# Nanobody mutations at the helical surface of a halobacterial regulator

A histidine near the N terminus of the target, a BlaI/MecI/CopY family transcriptional regulator from Halobacteria, lay between CDR1 and CDR3 of the starting nanobody. Binding was never measured; all structures and outcomes described here were computed predictions.

Target sequence: MGKSHENLLEVLLELDRYVRNNESFVTVSDLHLYMGSDYDMSERTVRRCLDEMEKKAYVESREVGNTTVYVVYDDSLLPDSEVLY

Starting nanobody: QVQLQESGGGLVQAGGSLRLSCAASGSISSINVMGWYRQAPGKQRELVAAIFSSGKIKYANSVKGRFTISRDNAANTVYLQMNSLKPEDTAVYYCNVLEVDDGLDIRDYWGQGTQVTVSS

Structure prediction before any mutation:
Amino acid sequence: MGKSHENLLEVLLELDRYVRNNESFVTVSDLHLYMGSDYDMSERTVRRCLDEMEKKAYVESREVGNTTVYVVYDDSLLPDSEVLY
Amino acid sequence: QVQLQESGGGLVQAGGSLRLSCAASGSISSINVMGWYRQAPGKQRELVAAIFSSGKIKYANSVKGRFTISRDNAANTVYLQMNSLKPEDTAVYYCNVLEVDDGLDIRDYWGQGTQVTVSS
């Protein structure tokens, strides 16, 4: 019941960590690999979470050839400054 | 509306220990993750540790084996036990809460930060 909601938080947390340490964009496969087995999450579930995050404007999807790439602007999903009060 | 109050930072010698606490007031959804980030001067804020409402835990590789995160769900409080501290652990440590509601809206909350300084 709450697993799908927790999956969204897991993907958001790991995507933020990914973009801080790598590129500000990612494919589903790359993020899934980065998350590893600790989350017990399929690629299909990762994609579903990314699509939901796009609906909430956390990411923007773009088509590059036959591949969907998800882009995060500003190199983070969780801002770095106190300006967020 | 959730407010976060951090405590426990300070100055400590290398090899020492500190325990950070962060109490969340207000209403938090049952599906959430509480955690700690840190930011050293000139660096980006980075995840230190996170603990999900399910009990699942994530640590940054640099702190595994030295830091322990825990939570008291009844008190909406998260703790970070920091042992074997090193000068490179010096940073402002920020408490963070992410929550998701039934409508899949995500909210994030941040504390004001607490300074941890580890001297050699």
């Amino acid at each position: 019941m709450g697993k799908s909601h927790e999956n969204l938080l897991e993907v958001l947390l790991e995507l933020d960590r990914y973009v801080r340490n790598n590129e500000s964009f990612v494919t589903v496969s790359d993020l899934h690999l980065y998350m590893g087995s600790d989350y017990d999450m399929s690629e299909r579930t990762v994609r579903r979470c990314l699509d939901e995050m796009e609906k909430k404007a956390y990411v923007e999807s773009r088509e590059v050839g036959n591949t969907t790439v998800y882009v995060v602007y500003d190199d983070s999903l969780l801002p770095d400054s106190e300006v967020l009060y | 509306q959730v407010q976060l109050q951090e405590s426990g930072g300070g100055l400590v010698q290398a090899g020492g220990s500190l325990r950070l606490s962060c109490a969340a007031s207000g209403s938090i959804s049952s599906i959430n993750v509480m955690g700690w980030y840190r930011q050293a001067p000139g660096k980006q804020r980075e995840l230190v540790a996170a603990i999900f409402s399910s009990g699942k835990i994530k640590y940054a590789n640099s702190v595994k084996g030295r830091f322990t995160i825990s939570r008291d769900n009844a008190a909406n409080t998260v703790y970070l036990q920091m042992n074997s501290l090193k000068p490179e652990d010096t940073a402002v440590y920020y408490c963070n809460v992410l929550e998701v509601d039934d409508g899949l809206d995500i909210r994030d909350y941040w504390g004001q930060g607490t300074q941890v300084t580890v001297s050699s």

Residues are numbered sequentially along each chain, not by an antibody scheme. Each step mutated the binder, starting from the best design so far.

## The surface around target Leu9 and Glu10

Step 1 combined V33T, F52Q, L98R and D105G. Binder Val33 had grazed target Leu9 and Leu13, and Phe52 had rested against target Glu6, Leu9, Glu10 and Tyr39. Binder Leu98 had met target Leu78, while Asp105 formed a salt bridge with target Lys56. With these mutations, predicted association deteriorated sharply, and the set was dropped. The binder could not be placed reliably. Making nonpolar contact residues polar may have been costly, but no single mutation could be blamed.

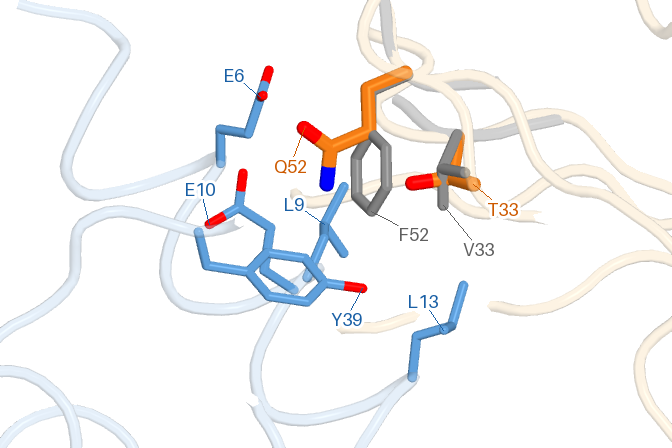
F52Q and V33T laid onto the earlier design's pose, with old side chains in gray, new ones in orange, and target Glu6, Leu9, Glu10, Leu13 and Tyr39 in blue. Each close-up shows one of several predicted models, with close polar atoms joined by dashes; the text counts only contacts that most of the models share.

Step 2, K56L, replaced a CDR2 lysine that paired with target Glu10, touched Tyr39 and lay near the like-charged Lys3. Predicted binding was flat against the best design so far, and lysine stayed. Leucine kept only the contact with target Tyr39. Relief of repulsion may have offset the lost salt bridge.

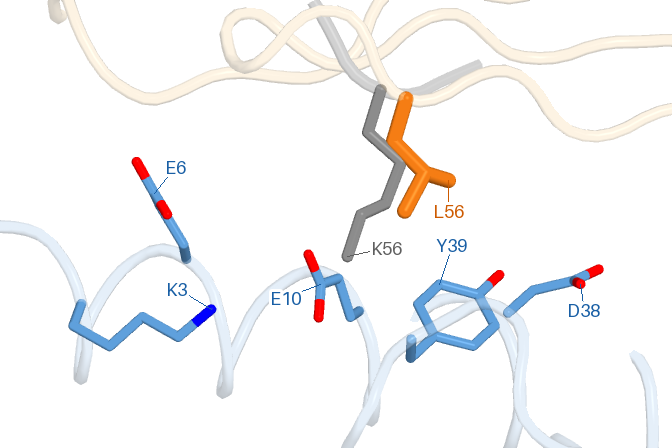
K56L beside target Lys3, Glu6, Glu10, Asp38 and Tyr39.

## CDR3 and the target's N-terminal helix

In step 3, D101G replaced an aspartate that made a backbone hydrogen bond to target His5. Applied to the best design so far, it disfavored modelled binding and was discarded. Glycine only brushed the histidine, and the salt bridge from binder Asp105 to target Lys56 disappeared. Glycine's flexibility may have loosened the loop.

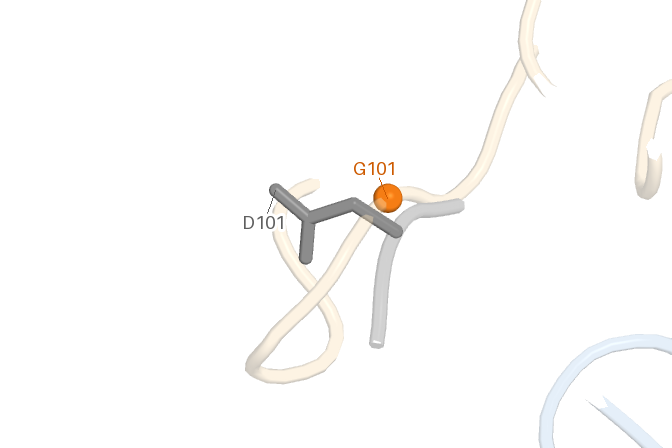
D101G, with no target residue near enough to be drawn.

Step 4, D102E, lengthened the next aspartate, which had only skimmed target His5. The mutation boosted predicted affinity and was carried forward. The glutamate lay against target Met1 and made a backbone hydrogen bond to His5, while binder Ile31 also reached that methionine. The extra methylene probably let the loop fit the start of the helix more closely at unchanged charge.

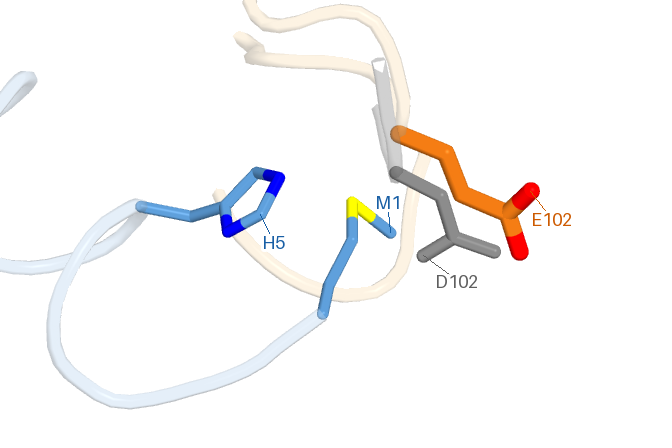
D102E with target Met1 and His5.

Step 5, E99Q, neutralized a glutamate in faint contact with target Leu9. The change was predicted to hurt and was not kept. Glutamine made the same faint contact, but binder Glu102 lost its hydrogen bond to target His5, and binder Ile31 parted from target Met1 and Glu6. This suggested an indirect role for the glutamate in positioning the loops.

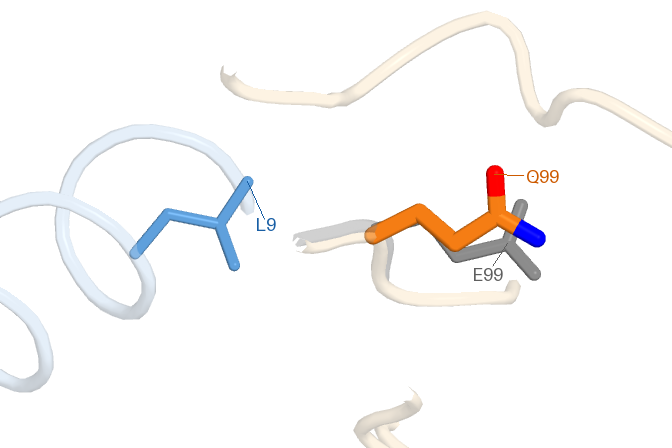
E99Q near target Leu9.

## The nanobody's sheet face and CDR2

Step 6, V33A, shortened a CDR1 valine that now sat against target Leu13. On balance, computed binding was unaffected, and the mutation was not adopted at this step. Alanine merely grazed target Leu9, while binder Leu47 took up contact with target Leu13. Neighbors apparently compensated for the smaller side chain.

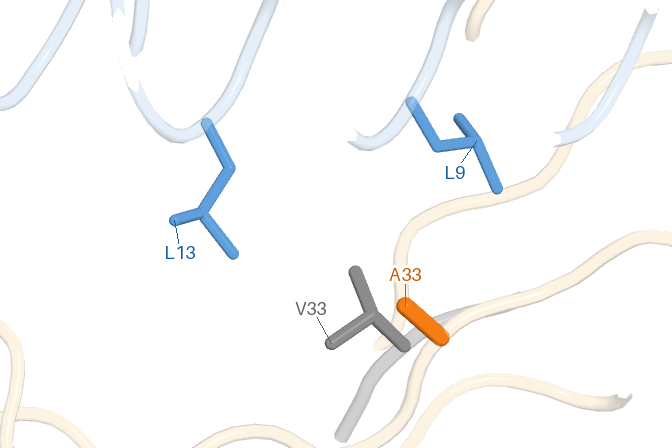
V33A with target Leu9 and Leu13.

Step 7, K56I, again removed the binder lysine that bridged to target Glu10, touched Tyr39 and approached Lys3. With isoleucine, predicted association held, and the best design so far was unchanged. Like leucine, isoleucine retained contact with target Tyr39, suggesting that a nonpolar side chain served about as well here as a charged one.

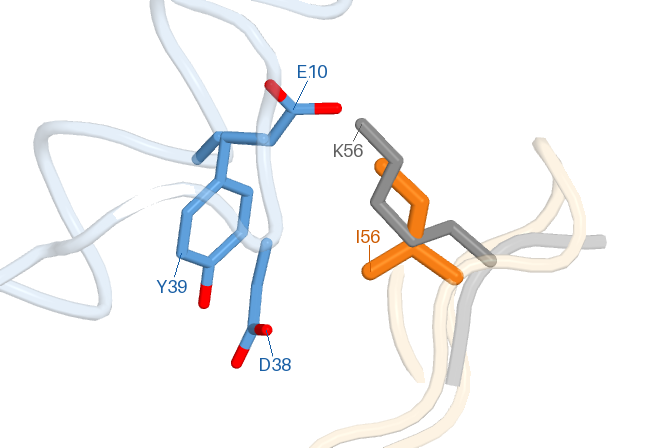
K56I beside target Glu10, Asp38 and Tyr39.

Step 8 introduced N96R at the base of CDR3, where asparagine had scarcely reached target Leu78. Modelled binding was level with the best design so far, and asparagine remained. Arginine formed a salt bridge with target Asp16 but also approached target Arg20, so attraction and repulsion may have cancelled.

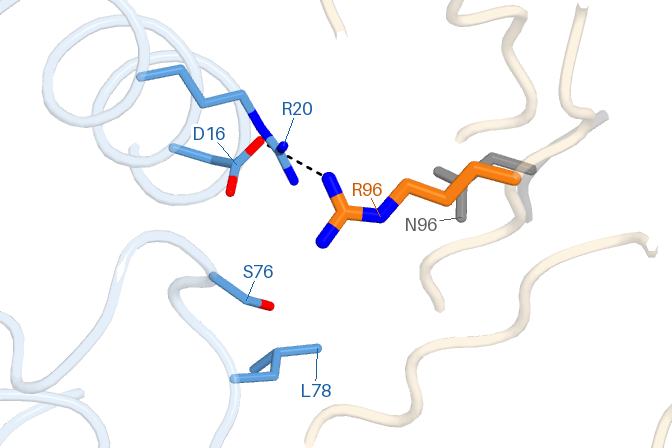
N96R among target Asp16, Arg20, Ser76 and Leu78.

Step 9, A50Y, enlarged a CDR2 alanine that lightly touched target Leu13. Applied to the best design so far, it strongly disfavored predicted binding and was rejected. Tyrosine pressed against that leucine, but binder Phe52 lost target Tyr39, and binder Leu98 lost target Leu12. The ring was probably too bulky for the space and displaced the surrounding packing.

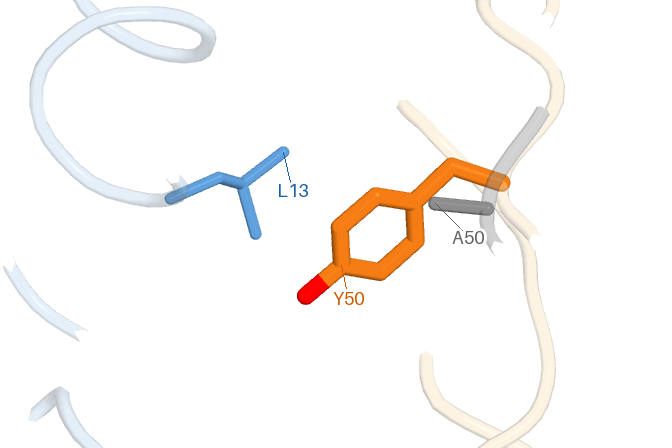
A50Y next to target Leu13.

Step 10, K58P, replaced a CDR2 lysine that formed salt bridges with target Glu14 and Asp38 and lay close to Arg17. The mutation raised expected affinity and was retained. Proline made only glancing contact with target Leu13, Glu14, Arg17 and Tyr39, while binder Phe52 gained contact with target Leu13. Reduced repulsion from the arginine, a stiffer backbone, or both may have outweighed the lost salt bridges.

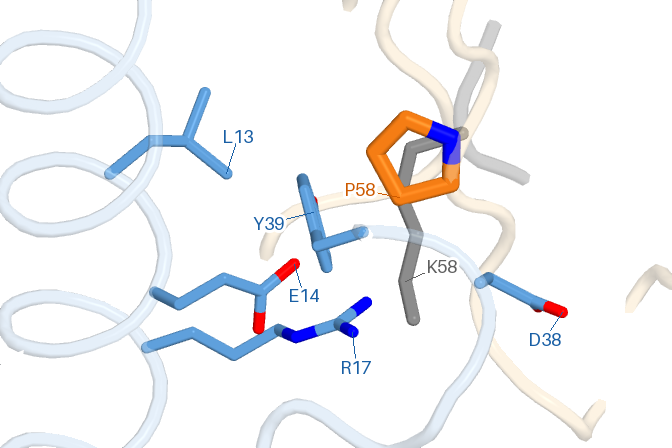
K58P with target Leu13, Glu14, Arg17, Asp38 and Tyr39.

## The CDR loops from rim to center

Step 11, D108A, removed a CDR3 carboxylate that skirted target Leu78 and Pro79. The change made no clear difference to predicted binding and was not taken up at this step. Alanine settled against target Pro79, and binder Tyr37 met target Leu78. These peripheral contacts apparently added little.

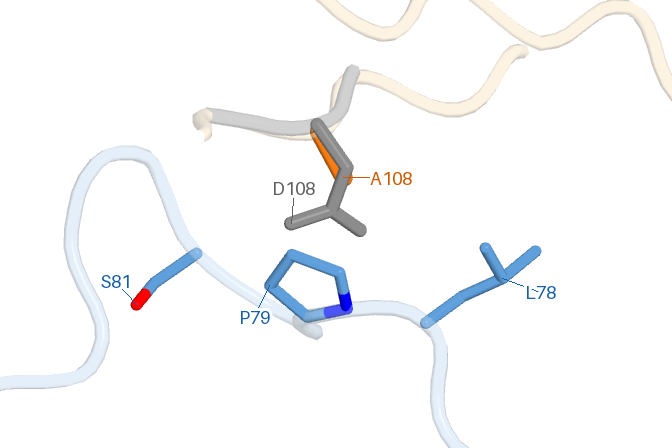
D108A near target Leu78, Pro79 and Ser81.

Step 12 combined V33F, F52L, V100P and D101E. Binder Val33 and Phe52 had shared target Leu9 and Leu13, with the phenylalanine also covering target Glu10 and Tyr39. Binder Val100 had leaned on target His5, and Asp101 had brushed target Met1 and His5. The net result was much poorer predicted binding, and the set was discarded. No dependable model of the complex emerged. Crowding at position 33, loss of the ring at 52 or a proline-distorted CDR3 could each have contributed.

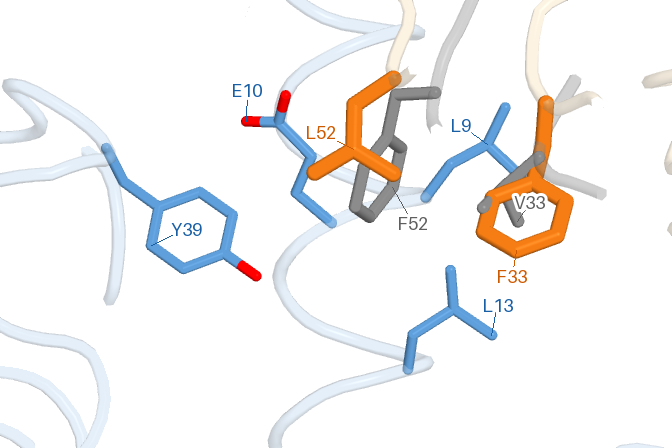
F52L and V33F with target Leu9, Glu10, Leu13 and Tyr39.

Step 13, R107E, reversed the charge of a CDR3 arginine that had no persistent contact with the target. With this mutation, modelled association deteriorated, so arginine stayed. Glutamate made no lasting contact either, and the contacts did not explain the result.

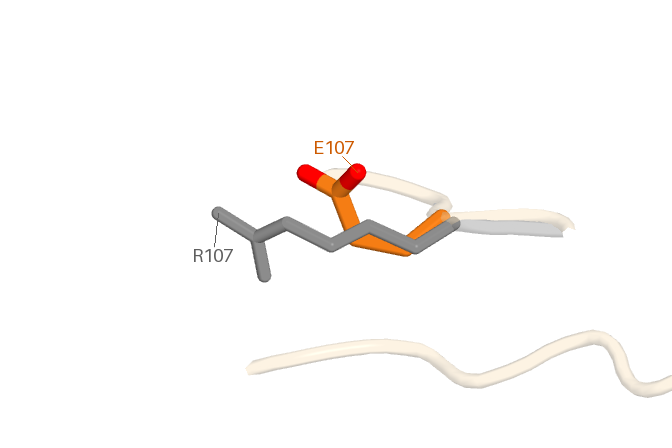
R107E, with no target residue close enough to be shown.

Step 14 combined N32Y, F52L, S54R and G103V. Binder Asn32 had grazed target Leu9, and Ser54 had skimmed target Glu6 and Glu10. Binder Phe52 had covered target Leu9, Glu10, Leu13 and Tyr39, while Gly103 made a backbone hydrogen bond to target Lys56. Predicted binding fell far below that of the best design so far, and none of the mutations was kept. The binder's placement was uncertain. Losing the aromatic ring or constraining the loop at the glycine were plausible causes, though neither was isolated.

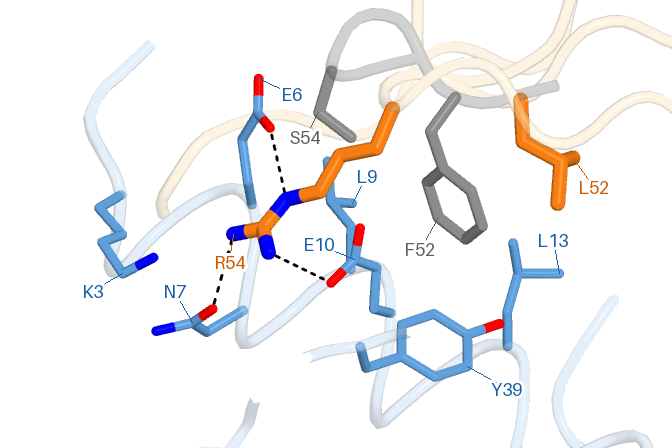
S54R and F52L among target residues including Glu6, Leu9, Glu10, Leu13 and Tyr39.

Step 15 combined V33A, Y59F, L104F and D108A. Binder Val33 had contacted target Leu9 and Leu13, and Leu104 had lain against target His5, Leu8 and Glu52. Binder Tyr59 had just reached target Arg17, and Asp108 had skirted target Leu78 and Pro79. Applied to the best design so far, the set favored predicted binding and was carried forward.

Binder Phe104 kept the leucine's contacts and added target Ser4, while Phe59 made a backbone hydrogen bond to target Arg17. Both alanines touched the target only lightly, and binder Ser54 gained a hydrogen bond to target Glu10. V33A and D108A had each been neutral alone, which pointed toward the phenylalanines, although a joint effect could not be excluded.

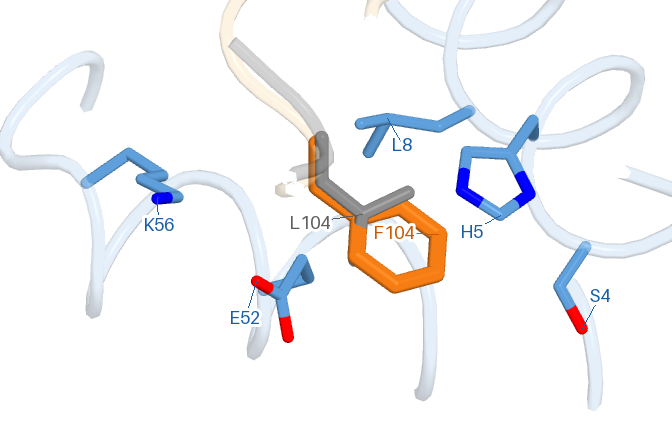
L104F with target Ser4, His5, Leu8, Glu52 and Lys56.

Step 16, P58L, replaced the proline that glanced off target Leu13, Glu14, Arg17 and Tyr39. The mutation compromised predicted affinity, and proline was kept. Leucine packed more firmly against target Leu13, Glu14 and Arg17, but the hydrogen bonds from binder Ser54 and Phe59 were lost. Because leucine is also uncharged, proline's advantage probably involved its compact shape or backbone restraint as well as any relief of repulsion.

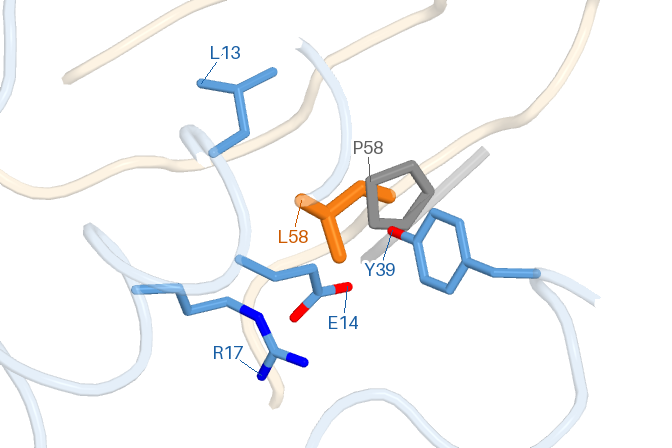
P58L beside target Leu13, Glu14, Arg17 and Tyr39.

## The interface as a whole

The best design overall came from step 15 and carried V33A, K58P, Y59F, D102E, L104F and D108A. It was predicted to bind far better than the starting nanobody, and its interface was modelled with confidence.

Final nanobody: QVQLQESGGGLVQAGGSLRLSCAASGSISSINAMGWYRQAPGKQRELVAAIFSSGKIPFANSVKGRFTISRDNAANTVYLQMNSLKPEDTAVYYCNVLEVDEGFDIRAYWGQGTQVTVSS

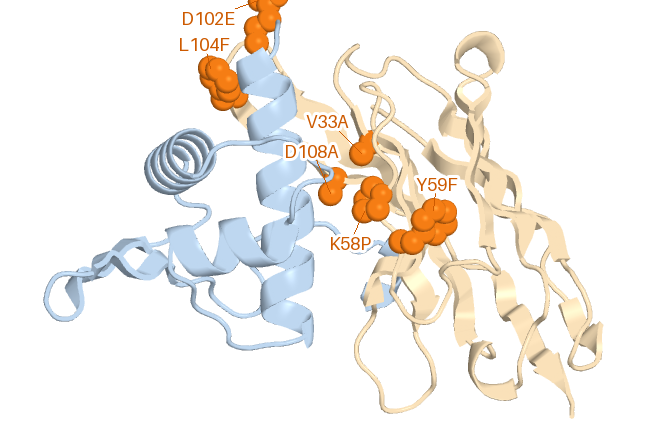
The final complex, with the target in pale blue, the binder in pale orange and side chains that differ from the start as orange spheres.

The predictions favored nonpolar cover for the target's N-terminal helix. Binder Phe52, Leu98 and Ile106 covered the patch formed by target Leu8, Leu9, Leu12 and Leu13, while binder Ile31, Val100 and Phe104 surrounded target His5. Binder Tyr37 and Trp110 extended the packing to target Leu78. CDR3 fared best with glutamate at 99 and 102, aspartate at 101 and arginine at 107. CDR2 fared best with a small side chain at 50 and proline at 58, whereas binder position 56 accepted lysine, leucine or isoleucine.

The predictions disfavored a bulky ring at binder position 50, glycine at 101, neutralizing position 99 and reversing the charge at 107. Every combination that replaced binder Phe52 fared far worse, although that residue was never mutated alone. An added salt bridge or closer local packing was not enough in itself; the favored designs preserved the shape and hydrogen bonding of the loops around the helix.